# Reading a minibinder's interface with MutT, one mutation at a time

The target, DNA mismatch repair protein MutT from Bacillales (possibly one domain of it): MKTWFGAAAVCINENFEILMVKQGLPDEEKKWTIPSGGKEPDETFASCCLRELYEETGYEGVVERLLYIKTDVIQDNQVEVHYYEVTITGGEKNIQDPDQLIYEIDWKSAREIQHIKLSFPKDRAFLLDYIEQKRKTTEGM

The starting minibinder, 71 residues long: DLEEWFKRLSDKRQRMVIELLKDFPGVSEEEVKEMQGNAKKVAEVPLRLINTPSEEIKQFLSYMTRFLKSR

A model of the two together, with the target as the first chain:
Amino acid sequence: MKTWFGAAAVCINENFEILMVKQGLPDEEKKWTIPSGGKEPDETFASCCLRELYEETGYEGVVERLLYIKTDVIQDNQVEVHYYEVTITGGEKNIQDPDQLIYEIDWKSAREIQHIKLSFPKDRAFLLDYIEQKRKTTEGM
Amino acid sequence: DLEEWFKRLSDKRQRMVIELLKDFPGVSEEEVKEMQGNAKKVAEVPLRLINTPSEEIKQFLSYMTRFLKSR
Repeated sequence: MKTWFGAAAVCINENFEILMVKQGLPDEEKKWTIPSGGKEPDETFASCCLRELYEETGYEGVVERLLYIKTDVIQDNQVEVHYYEVTITGGEKNIQDPDQLIYEIDWKSAREIQHIKLSFPKDRAFLLDYIEQKRKTTEGM
Repeated sequence: DLEEWFKRLSDKRQRMVIELLKDFPGVSEEEVKEMQGNAKKVAEVPLRLINTPSEEIKQFLSYMTRFLKSR
């Protein structure tokens, strides 16, 4: 069985915005996703998550916890992507994408996430729920 | 431009693109053979997929670009 393993970084700021990148093939409509990519054989899912975050955005972070494992099947390949909550600890906005597939980095609000075009439509409900839960936790304090 | 984008990739990355494309339904073994060393032929497959949109094709393209970026 062939499985594509990857990791994704869910970063939220004090304004409850999610770090996202706009990406796509040169002739393709560009769409938004969270920093993410495929795992190399000799790295952990957590280190993959932070490596992709740095490569795509220039930000450095620490993994707080695993939020969710997405599984999928695409063209008879299994897909397994680990979604981590990440706290930004350093770095600065900078695209270091050697494949030239990242076009923009932005922090997106819940309102924006409701409308923007996403590379993975199922992430919309997940991210909106995540933001809502963070609001409740912060406001309940 | 997809053809120029593909040409700028390293040899390793070019092989990864072809490996990802060959597993998509509708890509024949003859097309895979023609892709070897032919950036124009490689570009024709993603362009065909982009121009024949379905939810499955959109998801394939999305995963391809995310997993192409792995090292």

The site combined strand residues of the target, including Trp4, Ser36, Gly38, Ile74 and Val79, with loops around Leu25, Asp99 and Phe120. The binder laid its fifth helix and short tail across this surface, with further contacts from its first, second and fourth helices.

All structures and outcomes here came from model predictions, and none from experiments. Each design carried one mutation and was compared with its parent, the best design up to that point.

## The fifth helix and the tail

The first mutation, p.Ser70His, replaced a serine in the binder's tail that rested against target Gly38. In silico the design matched its parent, so serine stayed. The histidine only grazed target Asp99, and binder Leu9 lost its contact with that aspartate. The larger side chain apparently found little to hold.

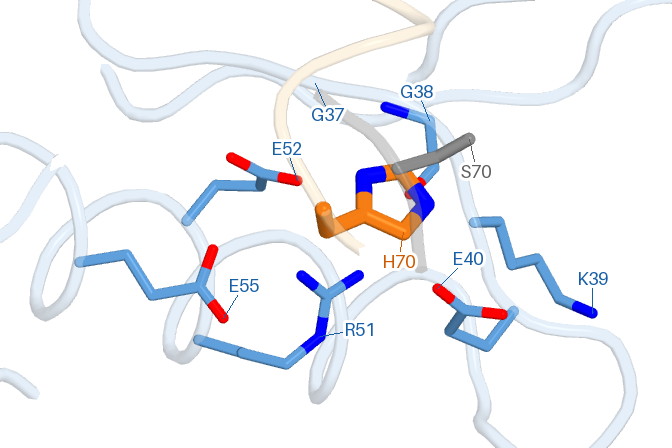
The p.Ser70His mutation, with the old side chain in gray, the new one in orange and target residues, including Gly38, Glu40 and Glu52, in blue. Here and below, any dashes link polar atoms that lie close in one sampled model; the text goes by what most predictions agree on, which may be fewer bonds.

Binder Arg66, in the fifth helix, lay against target Gln23, Thr33 and Phe120, hydrogen-bonded to Ser36 and formed a salt bridge with Glu56. With p.Arg66Leu, the design outperformed its parent in silico and took its place. Leucine settled against target Ser36, Gly37 and Phe120, while binder Lys69 gained hydrogen bonds to target Gln23 and the Ser36 backbone. A hydrophobic side chain may have suited this spot because burying a charge can cost more than its polar bonds repay.

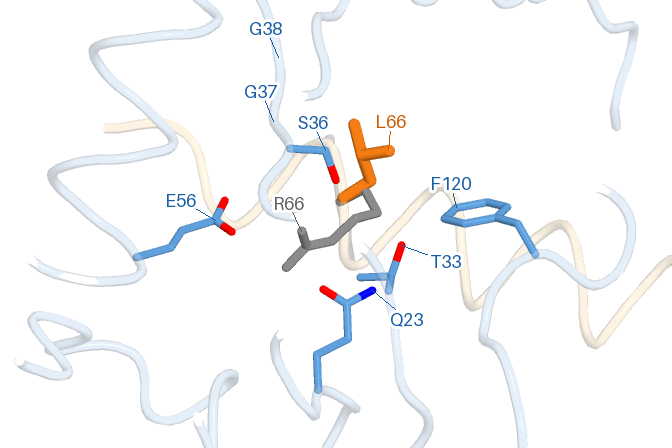
The p.Arg66Leu mutation among target Gln23, Ser36, Gly37, Glu56 and Phe120.

Next, p.Leu61Lys put a positive charge where a fifth-helix leucine had touched target Glu28. This design underperformed in silico and was dropped. Lysine did form a salt bridge with Glu28, but binder Ile50 lost target Asp27 and binder Thr65 lost target Leu101. The ion pair was probably poor compensation for the lost packing.

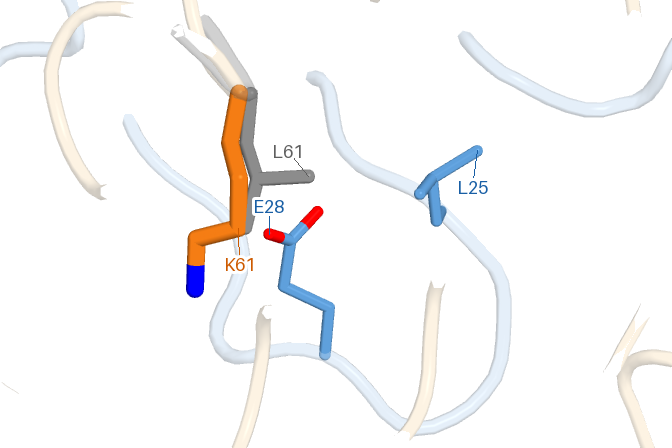
The p.Leu61Lys mutation beside target Leu25 and Glu28.

The neighboring binder residue, Phe60, leaned on target Ile74 and Gln75, and p.Phe60Gly removed its side chain altogether. The result outperformed the parent in silico and was carried forward. Glycine hardly reached either residue, but binder Gln59 now met target Ile74, and binder Leu66 made a backbone hydrogen bond with target Gly38. Although a few other contacts were lost, removing the ring may have let the helix seat better, outweighing glycine's usual cost to helix stability.

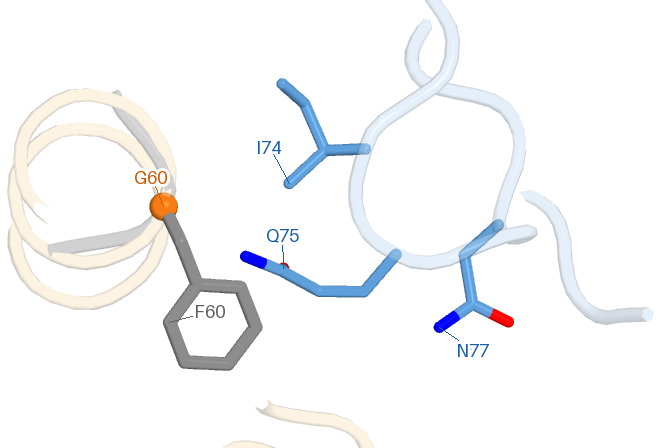
The p.Phe60Gly mutation with target Ile74, Gln75 and Asn77.

One turn along, p.Tyr63Met replaced a binder tyrosine that contacted target Lys70, Ile74, Val79 and Phe120 and hydrogen-bonded to Asp72. Methionine underperformed in silico, and tyrosine was retained. The new side chain reached target Trp4, Ile74, Asn77 and Val79, but the Asp72 bond disappeared, as did the backbone bond from binder Leu66 to target Gly38. The position seemed to benefit from a broad ring with a polar tip.

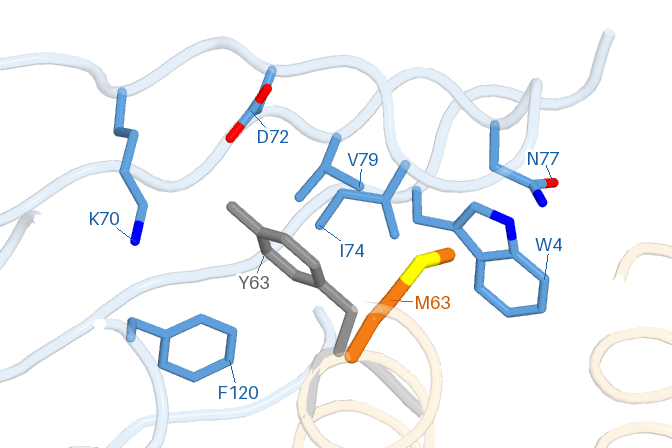
The p.Tyr63Met mutation among target Trp4, Lys70, Asp72, Ile74, Val79 and Phe120.

Binder position 66 changed again with p.Leu66Phe, enlarging the residue that sat on target Ser36, Gly37 and Phe120. The two designs were level in silico, and leucine remained. Phenylalanine kept those neighbors and added target Gly6 and Val81, but lacked the backbone bond to Gly38. The pocket appeared to accept either hydrophobic residue without rewarding extra bulk.

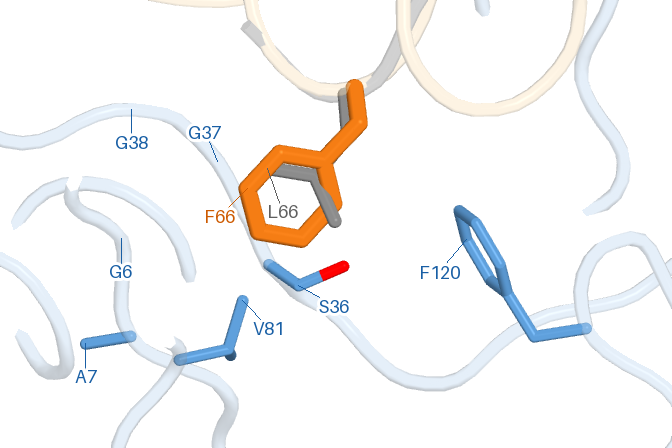
The p.Leu66Phe mutation with target Gly6, Ser36, Gly37, Val81 and Phe120.

Binder Ser62 touched target Ser119 and Phe120 and hydrogen-bonded to the Ser119 backbone. The p.Ser62Pro design underperformed its parent by a wide margin in silico and was discarded. Proline touched the same pair without the hydrogen bond, and several contacts from the binder's second helix vanished. Lacking a backbone NH, proline may also have distorted the fifth helix.

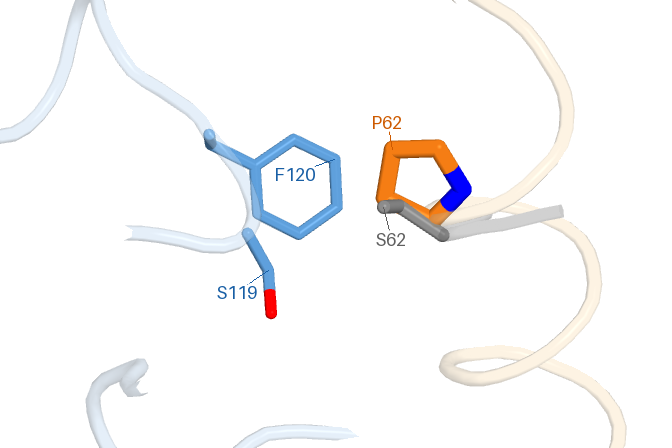
The p.Ser62Pro mutation against target Ser119 and Phe120.

## Around the target's Asp99

In the binder's second helix, p.Arg13Lys exchanged one positive residue for another at a salt bridge with target Asp99. Lysine outperformed arginine in silico, giving a new parent. The bridge persisted, while binder Met64 regained target Leu25, binder Lys69 made a backbone bond with target Gly38, and binder Arg71 paired with target Asp42. The local contact did not explain the gain, though a small shift in the binder's seating might have.

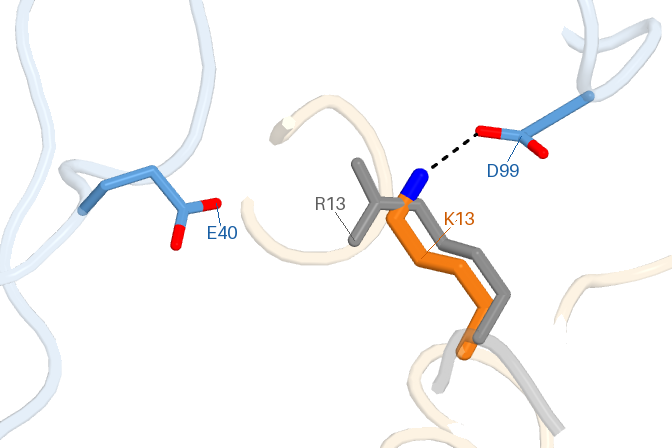
The p.Arg13Lys mutation with target Glu40 and Asp99.

Binder Leu68, in the fifth helix, only brushed target Asp99 and Leu101 before p.Leu68Lys gave the position a charge. In silico this design underperformed severely, so leucine was kept. Lysine packed against both residues and formed a salt bridge with Asp99, yet the tail lost its backbone bond to target Gly38 and its bridge to Asp42. Leucine may have supported the binder's own packing, or the lysine may have been costly to bury.

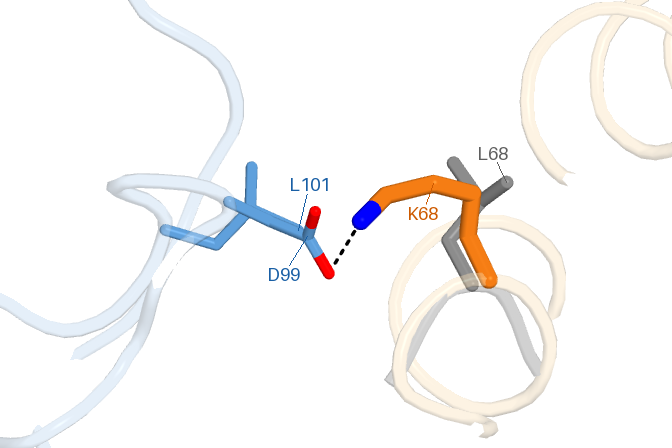
The p.Leu68Lys mutation beside target Asp99 and Leu101.

## The target's Trp4 and the flanking loops

The p.Leu20Ile mutation moved the branch point of a second-helix side chain resting on target Trp4. It made no appreciable difference in silico and was not adopted. Isoleucine still met Trp4, and binder Ile50 picked up target Leu25. The flat tryptophan ring seemed indifferent to the exact shape of its partner.

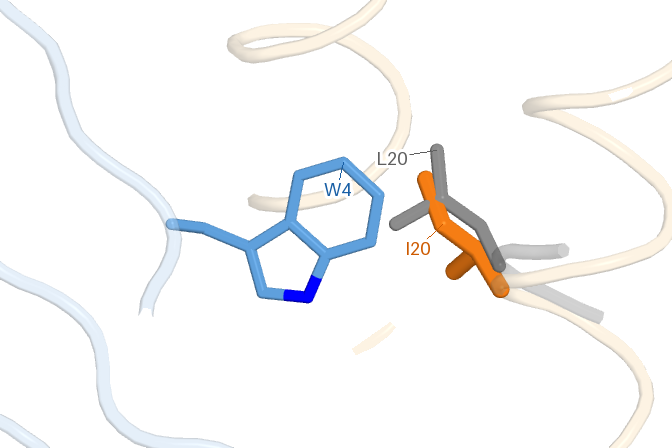
The p.Leu20Ile mutation against target Trp4.

Back at binder Ser62, which bonded to the backbone of target Ser119, p.Ser62Gln introduced a longer polar side chain. The design performed on a par with the parent in silico, leaving serine in place. Glutamine hydrogen-bonded to target Glu28 and Ser119 and kept the Phe120 contact. Together with the proline result, this suggested that a hydrogen bond and an undisturbed helix mattered more than size.

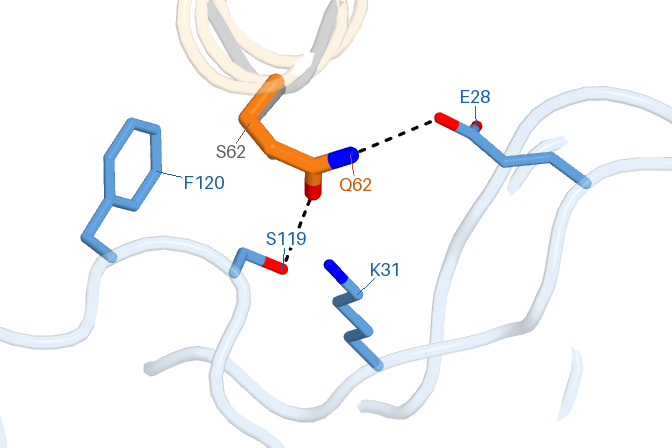
The p.Ser62Gln mutation with target Glu28, Lys31, Ser119 and Phe120.

In the first helix, p.Arg8Ser shortened a binder residue that hydrogen-bonded to target Gln100. Performance in silico was about the same, and arginine stayed. Serine scarcely reached Gln100, and binder Arg71 lost its bridge to target Asp42. Both interactions were probably worth little, as is common where water competes for polar groups.

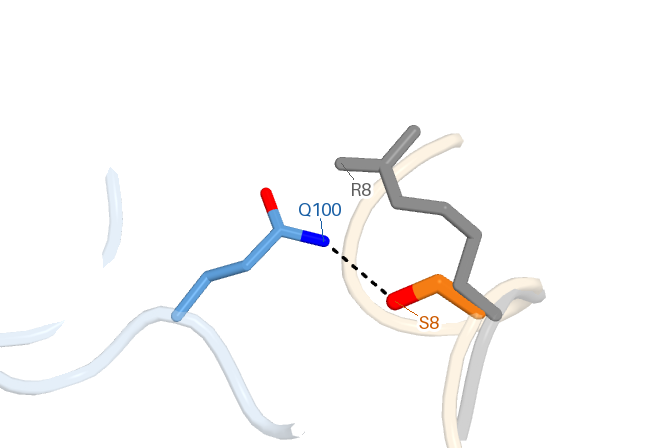
The p.Arg8Ser mutation beside target Gln100.

Binder Pro46, in the fourth helix, had no lasting contact with the target. The design carrying p.Pro46Leu outperformed its parent in silico and became the next parent. Leucine itself only skimmed target Leu25, although binder Ile50 now packed there too. That Ile50 contact had also appeared in designs that brought no gain, so a likelier explanation was that removing proline steadied the helix.

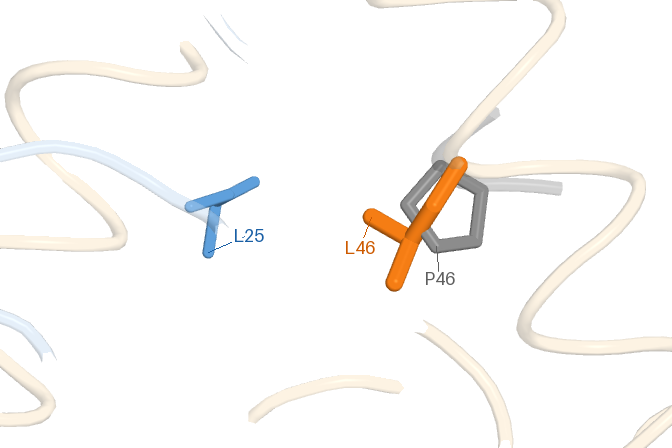
The p.Pro46Leu mutation near target Leu25.

With p.Leu20Arg, the binder leucine on target Trp4 became a charged residue. The design tied with its parent in silico and was set aside. Arginine still lay on Trp4 and added a hydrogen bond to target Gln75, while binder Asp23 lost its contact there. Leucine, isoleucine and arginine all apparently offered enough surface to cover the ring.

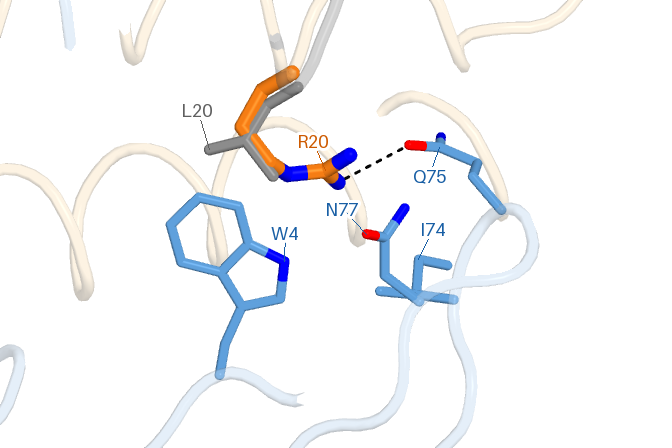
The p.Leu20Arg mutation with target Trp4, Ile74, Gln75 and Asn77.

Binder Ile50 spanned target Leu25, Asp27 and Glu28 from the fourth helix. Swapping it for its isomer, p.Ile50Leu, left performance in silico essentially unchanged, and isoleucine was retained. Leucine held Asp27 and Glu28 but let go of Leu25, another hint that this particular contact was dispensable.

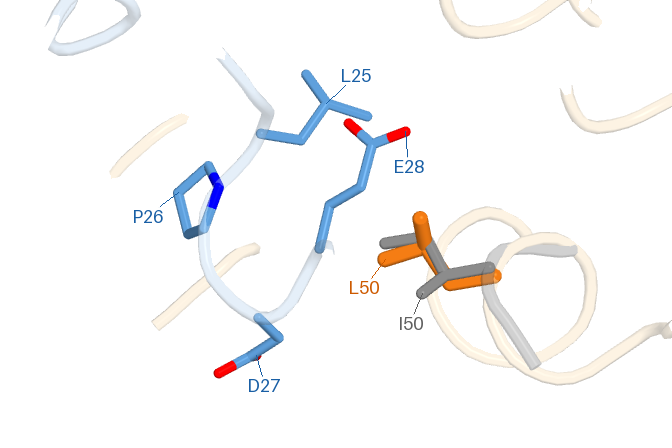
The p.Ile50Leu mutation alongside target Leu25, Pro26, Asp27 and Glu28.

## The polar rim

In the second helix, p.Glu19Ile removed a binder glutamate that formed a salt bridge with target Lys2 and touched Trp4. The design neither outperformed nor underperformed in silico, so the parent stood. Isoleucine preserved only the Trp4 contact, suggesting that the salt bridge had added little.

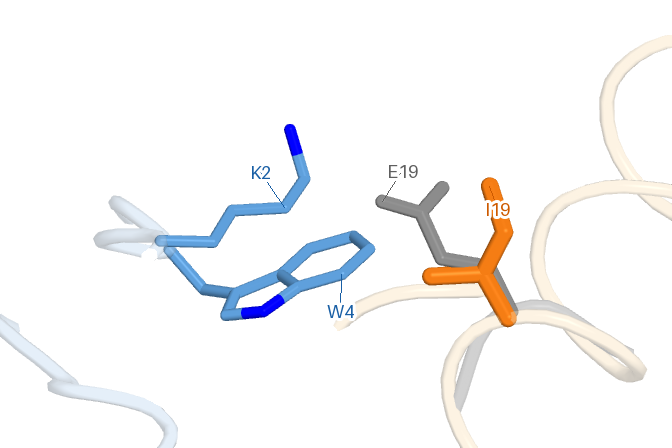
The p.Glu19Ile mutation with target Lys2 and Trp4.

The binder's terminal Arg71 paired with target Asp42 and Glu43, lay against Glu40 and the like-charged Arg51, and bonded to Glu40 through its own backbone. Reversing its charge with p.Arg71Glu gave a comparable result in silico, and the mutation was not kept. Of those contacts, only the backbone bond survived. Salt bridges at a mobile chain end may have been too fleeting to matter.

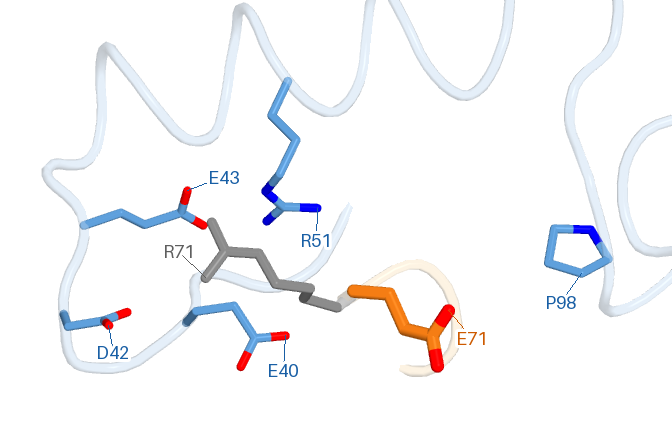
The p.Arg71Glu mutation among target Glu40, Asp42, Glu43 and Arg51.

The p.Phe24Tyr mutation added a hydroxyl to a binder loop residue that made glancing contact with target Gln75. In silico the design drew level with the parent and did not replace it. Tyrosine packed more fully on Gln75, but binder Lys13, Pro25 and Met64 each lost packing against the target, plausibly cancelling any benefit.

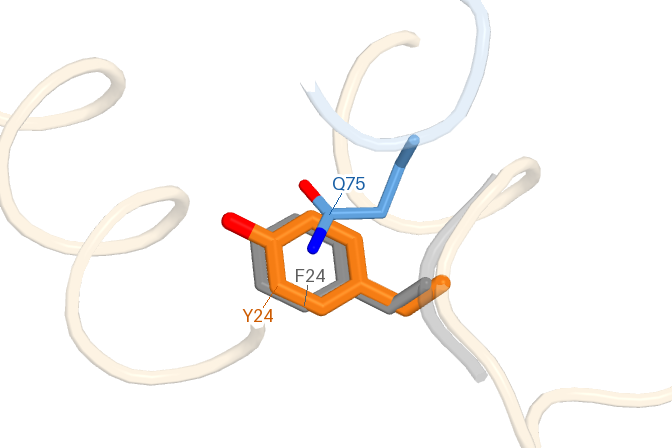
The p.Phe24Tyr mutation beside target Gln75.

## The interface as a whole

The best design overall combined p.Arg13Lys, p.Pro46Leu, p.Phe60Gly and p.Arg66Leu. It far outperformed the starting design in silico, and its interface was predicted with confidence.

Its sequence: DLEEWFKRLSDKKQRMVIELLKDFPGVSEEEVKEMQGNAKKVAEVLLRLINTPSEEIKQGLSYMTLFLKSR

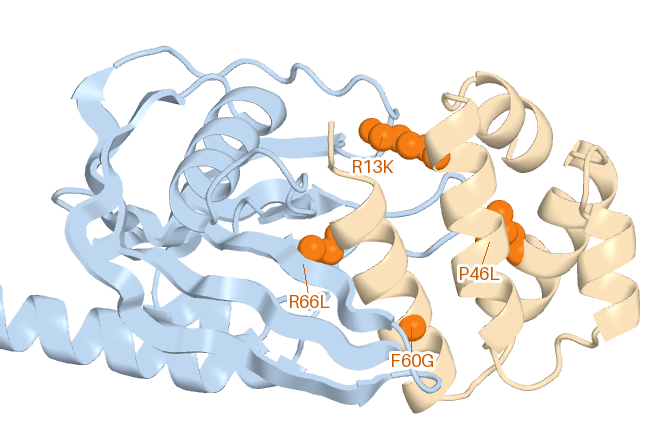
The final complex, with the target in pale blue, the binder in pale orange and side chains that differ from the start as orange spheres.

The predictions favored an interface carried by the binder's fifth helix. Position 66 did best with a hydrophobic residue, leucine or phenylalanine, against target Ser36, Gly37 and Phe120. Position 63 favored tyrosine, whose ring covered target Ile74 and Val79 while it hydrogen-bonded to Asp72. Position 62 accepted a short or long polar residue that could bond to target Ser119, and position 60 fared better with glycine than with a bulky ring.

Around that core, the predictions preferred lysine to arginine at binder position 13, opposite target Asp99, and leucine to proline at 46. Binder positions 8, 19, 20, 24, 50, 70 and 71 tolerated the substitutions tried, although every variant at 19 and 20 still covered target Trp4.

The choices to avoid, by these predictions, were proline at helical positions 46 and 62, and a positive charge in place of leucine at 61, 66 or 68. Each of those charged residues formed a salt bridge with the target, and each ranked below leucine.